# Fitting an antibody to a basic face of the ribonuclease P protein

How does an antibody cover a surface crowded with arginine and lysine? These charged side chains are costly to take out of water, yet on the protein component of ribonuclease P from Alphaproteobacteria they lie among nonpolar patches that invite close packing. All structures and outcomes here are computed predictions, and none comes from an assay.

Target sequence: MTRLTRRSEYLAANGGKRAPMPGFVLLVRAREDADPTMRIGITVSKKVGNAVARNRVKRRFRALAREVLPAAGIAGADHVLIGRTSAIERPYESLKTELVKALRKVTR

Starting antibody Fv: VH: EVQLVESGGGLVQPGGSLRLSCAASGFSVSDAFMHWVRQAPGKGLEWVASINPFFGIISYADSVKGRFTISADTSKNTAYLQMNSLRAEDTAVYYCARGDAGDADGVALDYWGQGTLVTVSS VL: DIQMTQSPSSLSASVGDRVTITCRASQSIYDFLAWYQQKPGKAPKLLIYSATSLESGVPSRFSGSRSGTDFTLTISSLQPEDFATYYCQQSYDTPWTFGQGTKVEIK

In silico complex, binder last:
């Protein structure tokens, strides 16, 4: 029988997941609040490019999330997409395929 | 300005325990992947553990699983490494390092502390 | 686990030389690769992230490149302050492994 400290057991039990893809990194956390609502955050750091490039990536990711999350998103979870430089020019269909793959990876 | 200050290193006998602290300033630890990376004398870098406190993402190297526990106290803006069942091969300088969670490579370690020495010997 | 094989283990070069260090991943990691510089007695310093992107404040003589699973750090004109050990690290999947290091000695 394994005993863990209460604090480390709590943190380990939170079970957040990371799924990196060429154009983004997906982070997911189940909220455990019984609310089935999916939430999405989109971040693009200054390292990705200038404000025009970052805003373009954010708009593309909003469209991507709106198309993909209703069918493939995780109920009751918070989702964050962290944009990478390659997302600036990466084809939308590639980003879409990769988001579906990333969501499957973090569910099992 | 981002700073990381490790503390809690020292001499400990095999089988003993030690807790390392990493006090952060200039950013919130809840906005980061916090890491412990160690370096044995004369050897290379070895990743030990990481935590993203907001998402509850915690990972360990196989060599420390079950013995070490990483945690964070966001009210003190501090990450910790609880080290139990210490062995001679755990002797190293332990660095605290940051990967900015808002950065796409959130585990590329852009800020490092100065390190704290842990010596495990009889 | 993803293994990072770094070569050479050490090298000696003169000021002004072009220096190339390689790192090979045991599987695809896309561009999730960072390069660090470590001077004796000091903490590592990030040089390159995302395989090819130069970290702020790092001199432009440093560059990174990728060909498949082969990654290269290049110092175009070696300077006396570049005496250090260099490490690659993959950031694709846990454990986030480092290469074994390359010690650069200046003649």
């Amino acid at each position: 029988m394994t005993r863990l400290t209460r604090r480390s057991e709590y943190l380990a039990a939170n079970g957040g997941k990371r799924a990196p893809m060429p154009g983004f990194v997906l982070l997911v956390r189940a909220r455990e609040d019984a609310d089935p609502t999916m939430r999405i955050g989109i971040t693009v750091s200054k390292k990705v490019g200038n404000a025009v490039a970052r805003n373009r990536v954010k708009r593309r990711f909003r469209a991507l999330a709106r198309e993909v999350l209703p069918a493939a998103g995780i109920a009751g979870a918070d989702h964050v997409l962290i944009g990478r430089t390659s997302a600036i020019e990466r084809p939308y269909e590639s980003l879409k395929t990769e988001l579906v793959k990333a969501l499957r990876k973090v569910t099992r | 300005e981002v700073q990381l200050v490790e503390s809690g290193g020292g001499l400990v006998q095999p089988g003993g325990s030690l807790r390392l602290s990493c006090a952060a300033s200039g950013f919130s630890v809840s906005d980061a992947f916090m890491h412990w990376v160690r370096q044995a004398p004369g050897k290379g870098l070895e990743w030990v553990a990481s935590i993203n406190p907001f998402f509850g993402i915690i990972s360990y190297a196989d060599s420390v699983k079950g013995r070490f526990t990483i945690s964070a106290d966001t009210s003190k803006n501090t990450a910790y490494l609880q080290m139990n069942s210490l062995r001679a091969e755990d002797t190293a300088v332990y660095y605290c390092a940051r990967g900015d969670a808002g950065d796409a490579d959130g585990v590329a370690l852009d800020y490092w502390g100065q390190g704290t020495l842990v010596t495990v010997s009889s | 686990d993803i293994q990072m094989t770094q070569s050479p283990s050490s090298l000696s070069a003169s000021v002004g030389d072009r220096v190339t260090i390689t790192c090979r991943a045991s599987q695809s990691i896309y561009d999730f690769l960072a390069w660090y510089q470590q001077k004796p007695g000091k903490a590592p310093k990030l040089l390159i992230y995302s395989a090819t992107s130069l970290e702020s404040g790092v001199p432009s003589r440093f560059s990174g490149s990728r060909s498949g699973t082969d990654f290269t750090l290049t110092i175009s004109s070696l300077q006396p302050e570049d005496f250090a050990t260099y490490y690659c690290q993959q950031s694709y999947d846990t454990p986030w492994t480092f290469g074994q290091g390359t010690k650069v000695e200046i003649k």

Residues are numbered sequentially along each chain, not by an antibody scheme. Antibody residues are marked heavy-chain or light-chain, and unmarked residues belong to the target. Each design is compared with the working design, the best so far, which at first is the starting antibody.

## 1. Heavy-chain Phe55Leu/Asp103Lys and light-chain Asp31Phe

Heavy-chain Phe55 rests on target Leu27, Val28, Arg29 and Val80. Heavy-chain Asp103 forms a salt bridge with Lys47, and light-chain Asp31 with Arg84. What happens when all three are replaced?

Result: The design scores far below the working design and is dropped. The antibody docks differently, with the new leucine on Thr43 and Ile82, the lysine without a steady partner and the phenylalanine grazing Ser86. Losing acids beside a basic surface probably hurts, though no single replacement can be blamed.

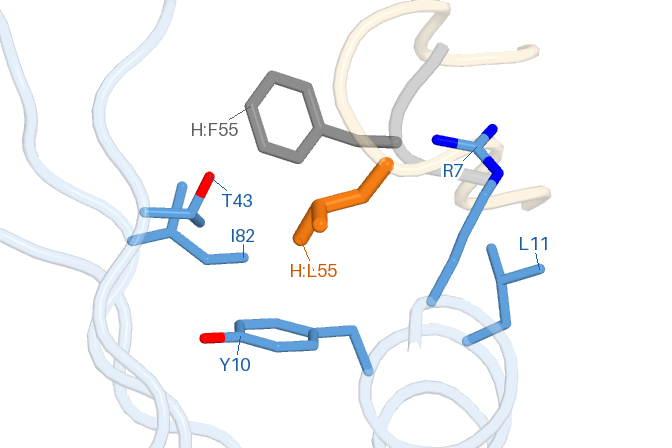
Heavy-chain Phe55Leu near target Tyr10, Leu11, Thr43 and Ile82, with the old binder laid onto the new pose, the old side chain gray, the new one orange and target residues blue. Here and below, any dashes link polar atoms that lie close in one sampled model; some don't hold up in repeat predictions, and the text doesn't count them.

## 2. Light-chain Phe32His/Ser91His/Tyr92Glu

Light-chain Phe32 lies against target Pro20, Met21, Val25 and Arg84. The backbones of light-chain Ser91 and Tyr92 hydrogen-bond to Arg18, and the tyrosine also covers Pro20. How does a more polar set fare?

Result: It scores far below the working design, and no reliable binding arrangement emerges. The nonpolar patch around Pro20 may need its aromatic cover, but the three effects cannot be separated.

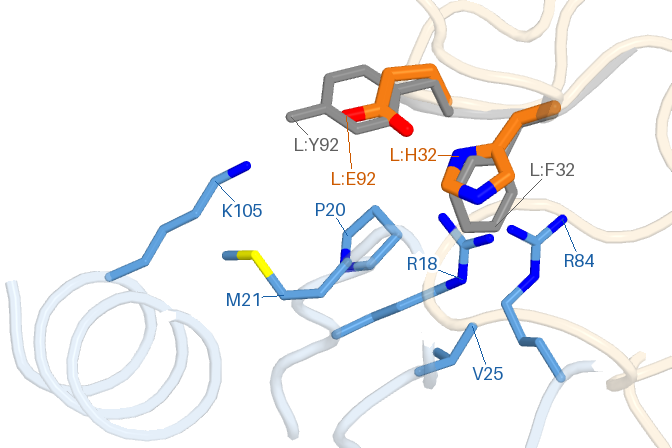
Light-chain Phe32His/Tyr92Glu laid onto the earlier design's pose, near target Arg18, Pro20, Met21, Val25, Arg84 and Lys105.

## 3. Heavy-chain Pro53Thr/Phe54Leu/Gly106Leu

Heavy-chain Phe54 in CDR-H2 hydrogen-bonds to target Arg29 through its backbone, while heavy-chain Pro53 and Gly106 have no lasting target contact. What do these replacements bring?

Result: This design scores above the working design and takes its place. Heavy-chain Leu54 keeps the backbone bond, Thr53 stays clear of the target, and Leu106 brushes Leu27 and Ile82. Heavy-chain Asp103 switches its salt bridge from Lys47 to Arg84, and heavy-chain Phe55 loses some packing. The loops may settle more favorably, but the credit belongs to the set.

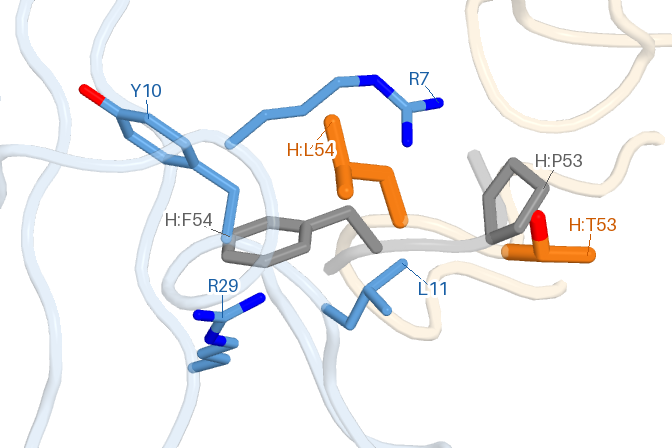
Heavy-chain Pro53Thr/Phe54Leu near target Arg7, Tyr10, Leu11 and Arg29.

## 4. Heavy-chain Val107Tyr

Heavy-chain Val107 in CDR-H3 sits against target Arg18. What does a large aromatic ring do here?

Result: The score falls far below that of the working design. The tyrosine still meets Arg18, but heavy-chain Asp103 loses its hold on Arg84. The extra bulk may push the loop out of position.

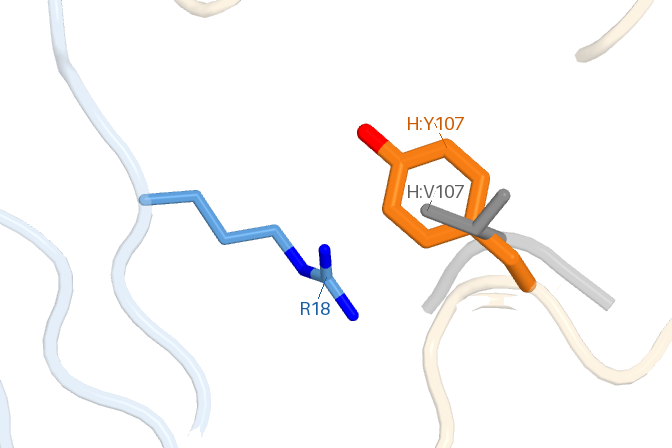
Heavy-chain Val107Tyr beside target Arg18.

## 5. Heavy-chain Ser30Leu

Heavy-chain Ser30 in CDR-H1 hydrogen-bonds to target Arg7. How does a nonpolar side chain compare?

Result: The two designs score about level, so the serine stays. The leucine packs against Leu11 instead, apparently trading one modest contact for another.

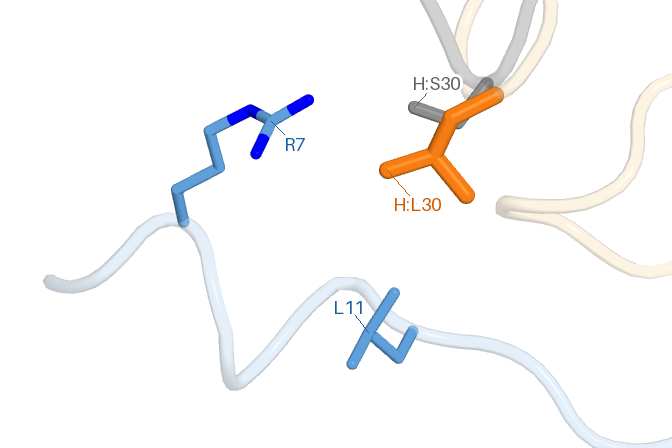
Heavy-chain Ser30Leu with target Arg7 and Leu11.

## 6. Light-chain Tyr30Phe

Light-chain Tyr30 covers target Met21 and Pro22 and hydrogen-bonds to Lys101. How much does its hydroxyl matter?

Result: The score hardly moves, and the tyrosine is retained. Phenylalanine stays on Pro22 but gives up Met21 and Lys101. The hydrogen bond seems to add little, perhaps because water serves the lysine equally well.

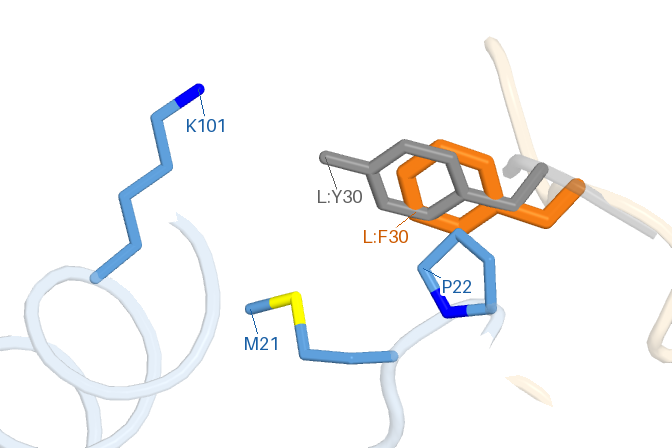
Light-chain Tyr30Phe with target Met21, Pro22 and Lys101.

## 7. Light-chain Tyr92Asn

In the working design, light-chain Tyr92 lies on target Pro20, hydrogen-bonds to Lys105 and binds Arg18 through its backbone. What follows from a small amide in its place?

Result: The design scores far below the working design and has no dependable predicted pose. Asparagine has the same backbone groups, so the likely loss is the tyrosine's ring and reach. Design 2, which also removes this ring, fits that reading.

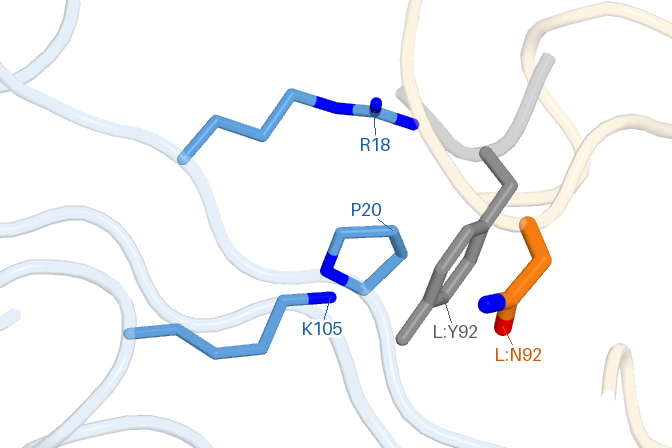
Light-chain Tyr92Asn with target Arg18, Pro20 and Lys105.

## 8. Heavy-chain Ala104Leu

Heavy-chain Ala104 in CDR-H3 touches target Ile82. How does a larger nonpolar side chain fit?

Result: It scores below the working design. The leucine lies on Arg84 rather than Ile82, and heavy-chain Asp103 loses its salt bridge and backbone bond to that arginine. Despite some contacts gained elsewhere, the space appears better suited to alanine.

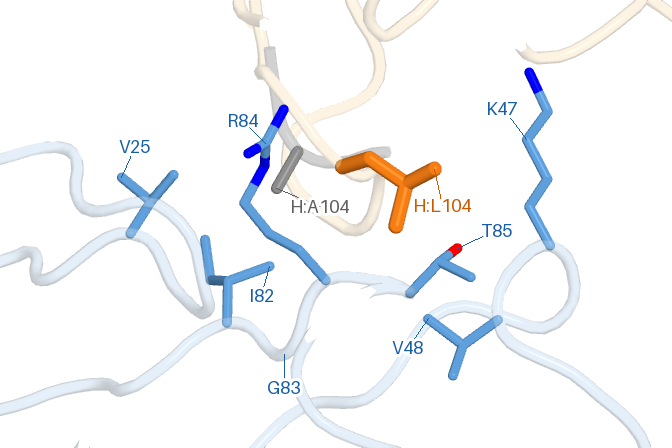
Heavy-chain Ala104Leu among target Val25, Lys47, Ile82, Arg84 and Thr85.

## 9. Heavy-chain Gly99Glu

Heavy-chain Gly99, at the start of CDR-H3, makes no steady contact with the target. What does an acid do there?

Result: Scoring above the working design, this becomes the new one. The glutamate forms a salt bridge with Arg18 and the pose shifts. Heavy-chain Phe33 now packs on Arg18, heavy-chain Phe55 regains Val28 and Arg29, and heavy-chain Asp103 gives up its contacts with Arg84's backbone or bulk. Supplying Arg18 with a countercharge is the likely benefit.

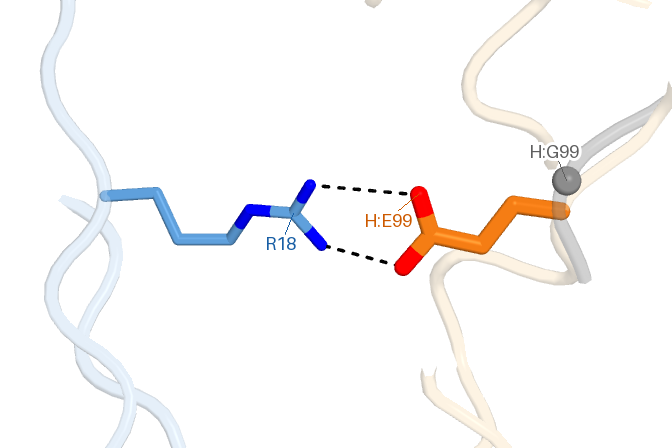
Heavy-chain Gly99Glu beside target Arg18.

## 10. Heavy-chain Glu99Asp

Heavy-chain Glu99 now pairs with target Arg18. Does the length of the acid matter?

Result: The shorter acid scores about the same, and glutamate remains. Aspartate also bridges to Arg18, suggesting that charge counts for more than exact reach.

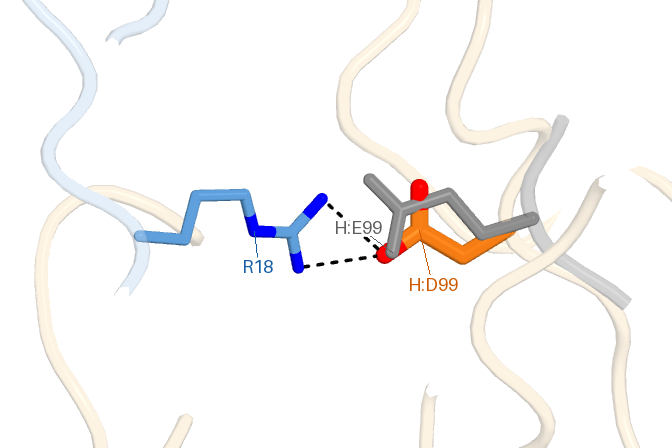
Heavy-chain Glu99Asp beside target Arg18.

## 11. Light-chain Phe32Tyr

Light-chain Phe32 presses against target Pro20, Met21 and Arg84. What does adding a hydroxyl change?

Result: The design scores level with the working design, which is kept. Tyrosine preserves the packing, extends it to Val25, and hydrogen-bonds to Arg84 and the Met21 backbone. These bonds may only repay the cost of taking the hydroxyl out of water.

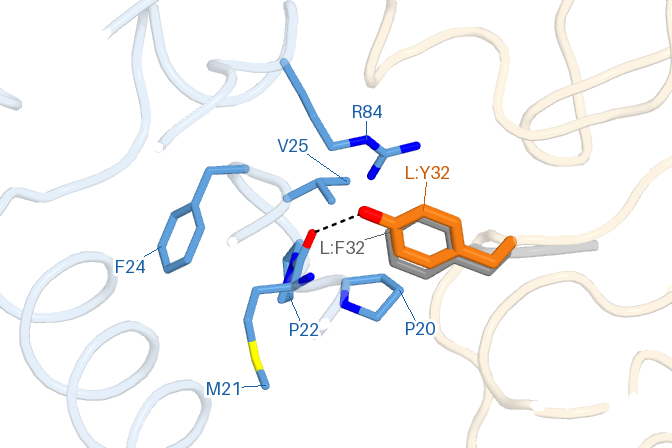
Light-chain Phe32Tyr with target Pro20, Met21, Pro22, Val25 and Arg84.

## 12. Light-chain Tyr49Arg

Light-chain Tyr49, a framework residue, leans on target Lys47. How is a positive charge received there?

Result: There is little change in score, and the tyrosine stays. The arginine puts like charge near Lys47, heavy-chain Asp100 loses its salt bridge to Lys46, and heavy-chain hydrogen bonds to Ser45 disappear. The contacts do not explain why this costs so little.

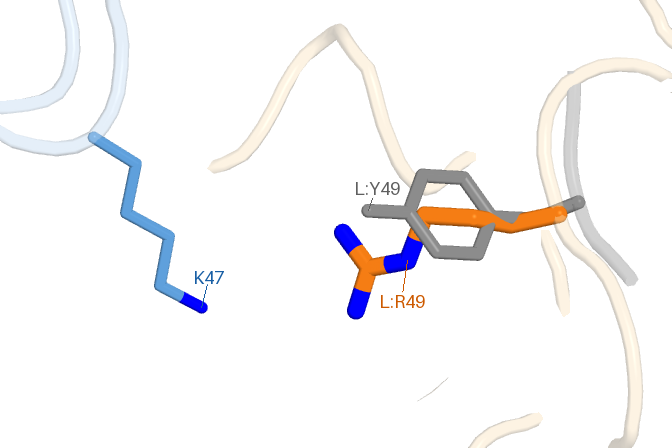
Light-chain Tyr49Arg beside target Lys47.

## 13. Heavy-chain Asp31Gln

Heavy-chain Asp31 in CDR-H1 has no regular partner on the target. What is the effect of neutralizing it?

Result: The scores are about equal, leaving the working design unchanged. Glutamine finds no partner either, so an unpaired acid here seems to contribute little.

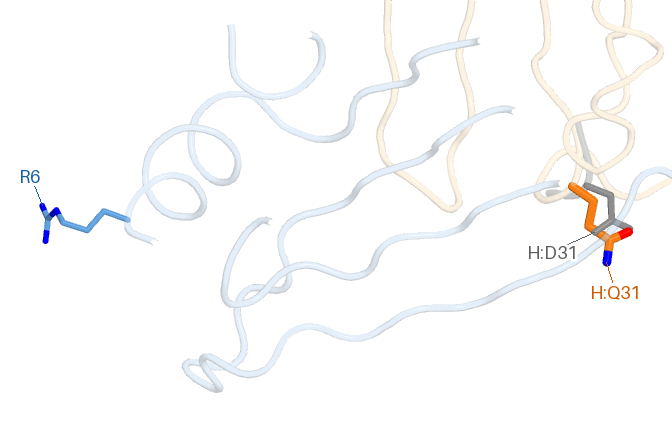
Heavy-chain Asp31Gln with target Arg6.

## 14. Light-chain Ser50Phe

Light-chain Ser50 in CDR-L2 hydrogen-bonds to target Arg84. How does a ring compare with the small hydroxyl?

Result: Phenylalanine scores below the working design. It packs on Arg84, but the arginine loses its salt bridge to light-chain Asp31 and its contact with light-chain Phe32. The ring probably disrupts a well-fitted group of partners.

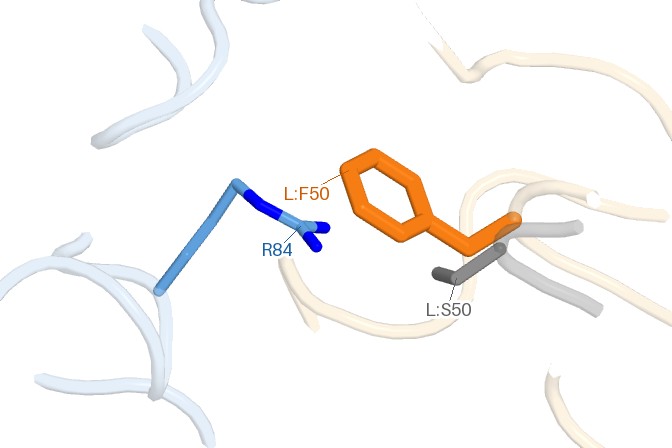
Light-chain Ser50Phe beside target Arg84.

## 15. Heavy-chain Gly56Ser/Asp103Glu/Asp105Ala

Heavy-chain Gly56 bonds backbone to backbone with target Gly15 and Gly16. Heavy-chain Asp103 binds Ser45 and pairs with Lys47, while heavy-chain Asp105 hydrogen-bonds to Ser45 and Thr85 and lies against Lys47 and Arg84. How do the three replacements fare together?

Result: They score below the working design, and the pose shifts. The serine retains only Gly16, the glutamate touches Lys47 without a salt bridge, and the alanine contacts only Arg84. Heavy-chain Asp100 also loses Lys46. A thinner polar network is a plausible cause, though each replacement's share is unknown.

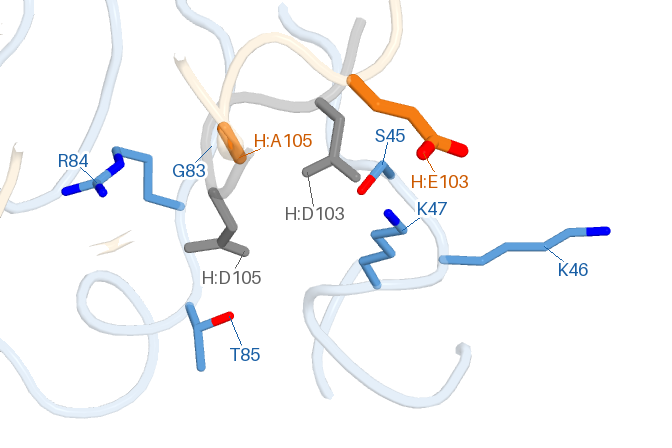
Heavy-chain Asp103Glu/Asp105Ala with target Ser45, Lys46, Lys47, Arg84 and Thr85.

## 16. Heavy-chain Phe33Ile/Gly102Ala and light-chain Asp31Asn

Heavy-chain Phe33 lies on target Arg18, and heavy-chain Gly102 skims Val44, Ser45, Lys46 and Ile82. Light-chain Asp31 pairs with Arg84. What does this combination do?

Result: It scores below the working design and is set aside. The isoleucine only grazes Arg18, the alanine keeps the glycine's faint contacts, and the asparagine offers Arg84 a neutral hydrogen bond instead of a salt bridge. Poorer support for either arginine could be responsible.

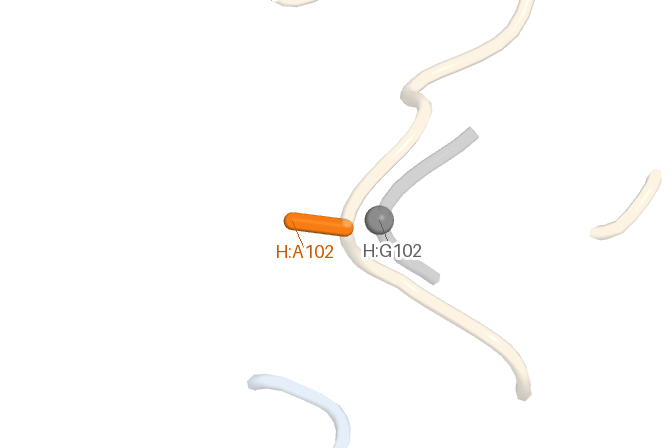
Close-up of heavy-chain Gly102Ala, with no target residue near enough to be drawn.

## What does this target want from a binder?

The best overall is design 9, carrying heavy-chain Pro53Thr/Phe54Leu/Gly99Glu/Gly106Leu and the original light chain. It scores far above the starting antibody, and its interface is predicted with confidence.

Final sequence: VH: EVQLVESGGGLVQPGGSLRLSCAASGFSVSDAFMHWVRQAPGKGLEWVASINTLFGIISYADSVKGRFTISADTSKNTAYLQMNSLRAEDTAVYYCAREDAGDADLVALDYWGQGTLVTVSS VL: DIQMTQSPSSLSASVGDRVTITCRASQSIYDFLAWYQQKPGKAPKLLIYSATSLESGVPSRFSGSRSGTDFTLTISSLQPEDFATYYCQQSYDTPWTFGQGTKVEIK

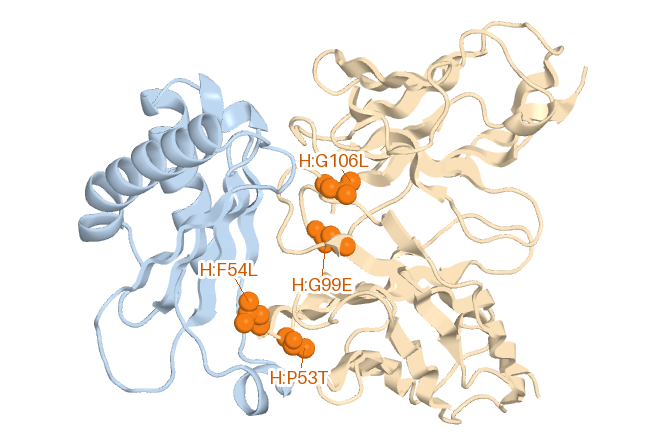
The whole final complex, with the target pale blue, the binder pale orange and side chains that differ from the start as orange spheres.

The predictions favor acids placed where they meet a specific basic residue. The clearest case is heavy-chain position 99, where either glutamate or aspartate serves target Arg18. Heavy-chain Asp100 and Asp103 pair with Lys46 and Lys47, heavy-chain Asp105 binds Ser45 and Thr85, and light-chain Asp31 and Asp93 pair with Arg84 and Lys105, although none of these is tested alone.

They also favor aromatic cover around Pro20, with tyrosine at light-chain 92 and phenylalanine or tyrosine at light-chain 32. In the final model, heavy-chain Phe55 covers the strand surface at Leu27 and Val80, and heavy-chain Phe33 rests on Arg18. Heavy-chain 30 and 31 and light-chain 30 and 49 tolerate the replacements tried.

The predictions argue against stripping the ring from light-chain 92, and against added bulk near Arg18 and Arg84 at heavy-chain Val107, heavy-chain Ala104 and light-chain Ser50. In each of those three enlargements, the new side chain packs on an arginine while a salt bridge to Arg84 is lost.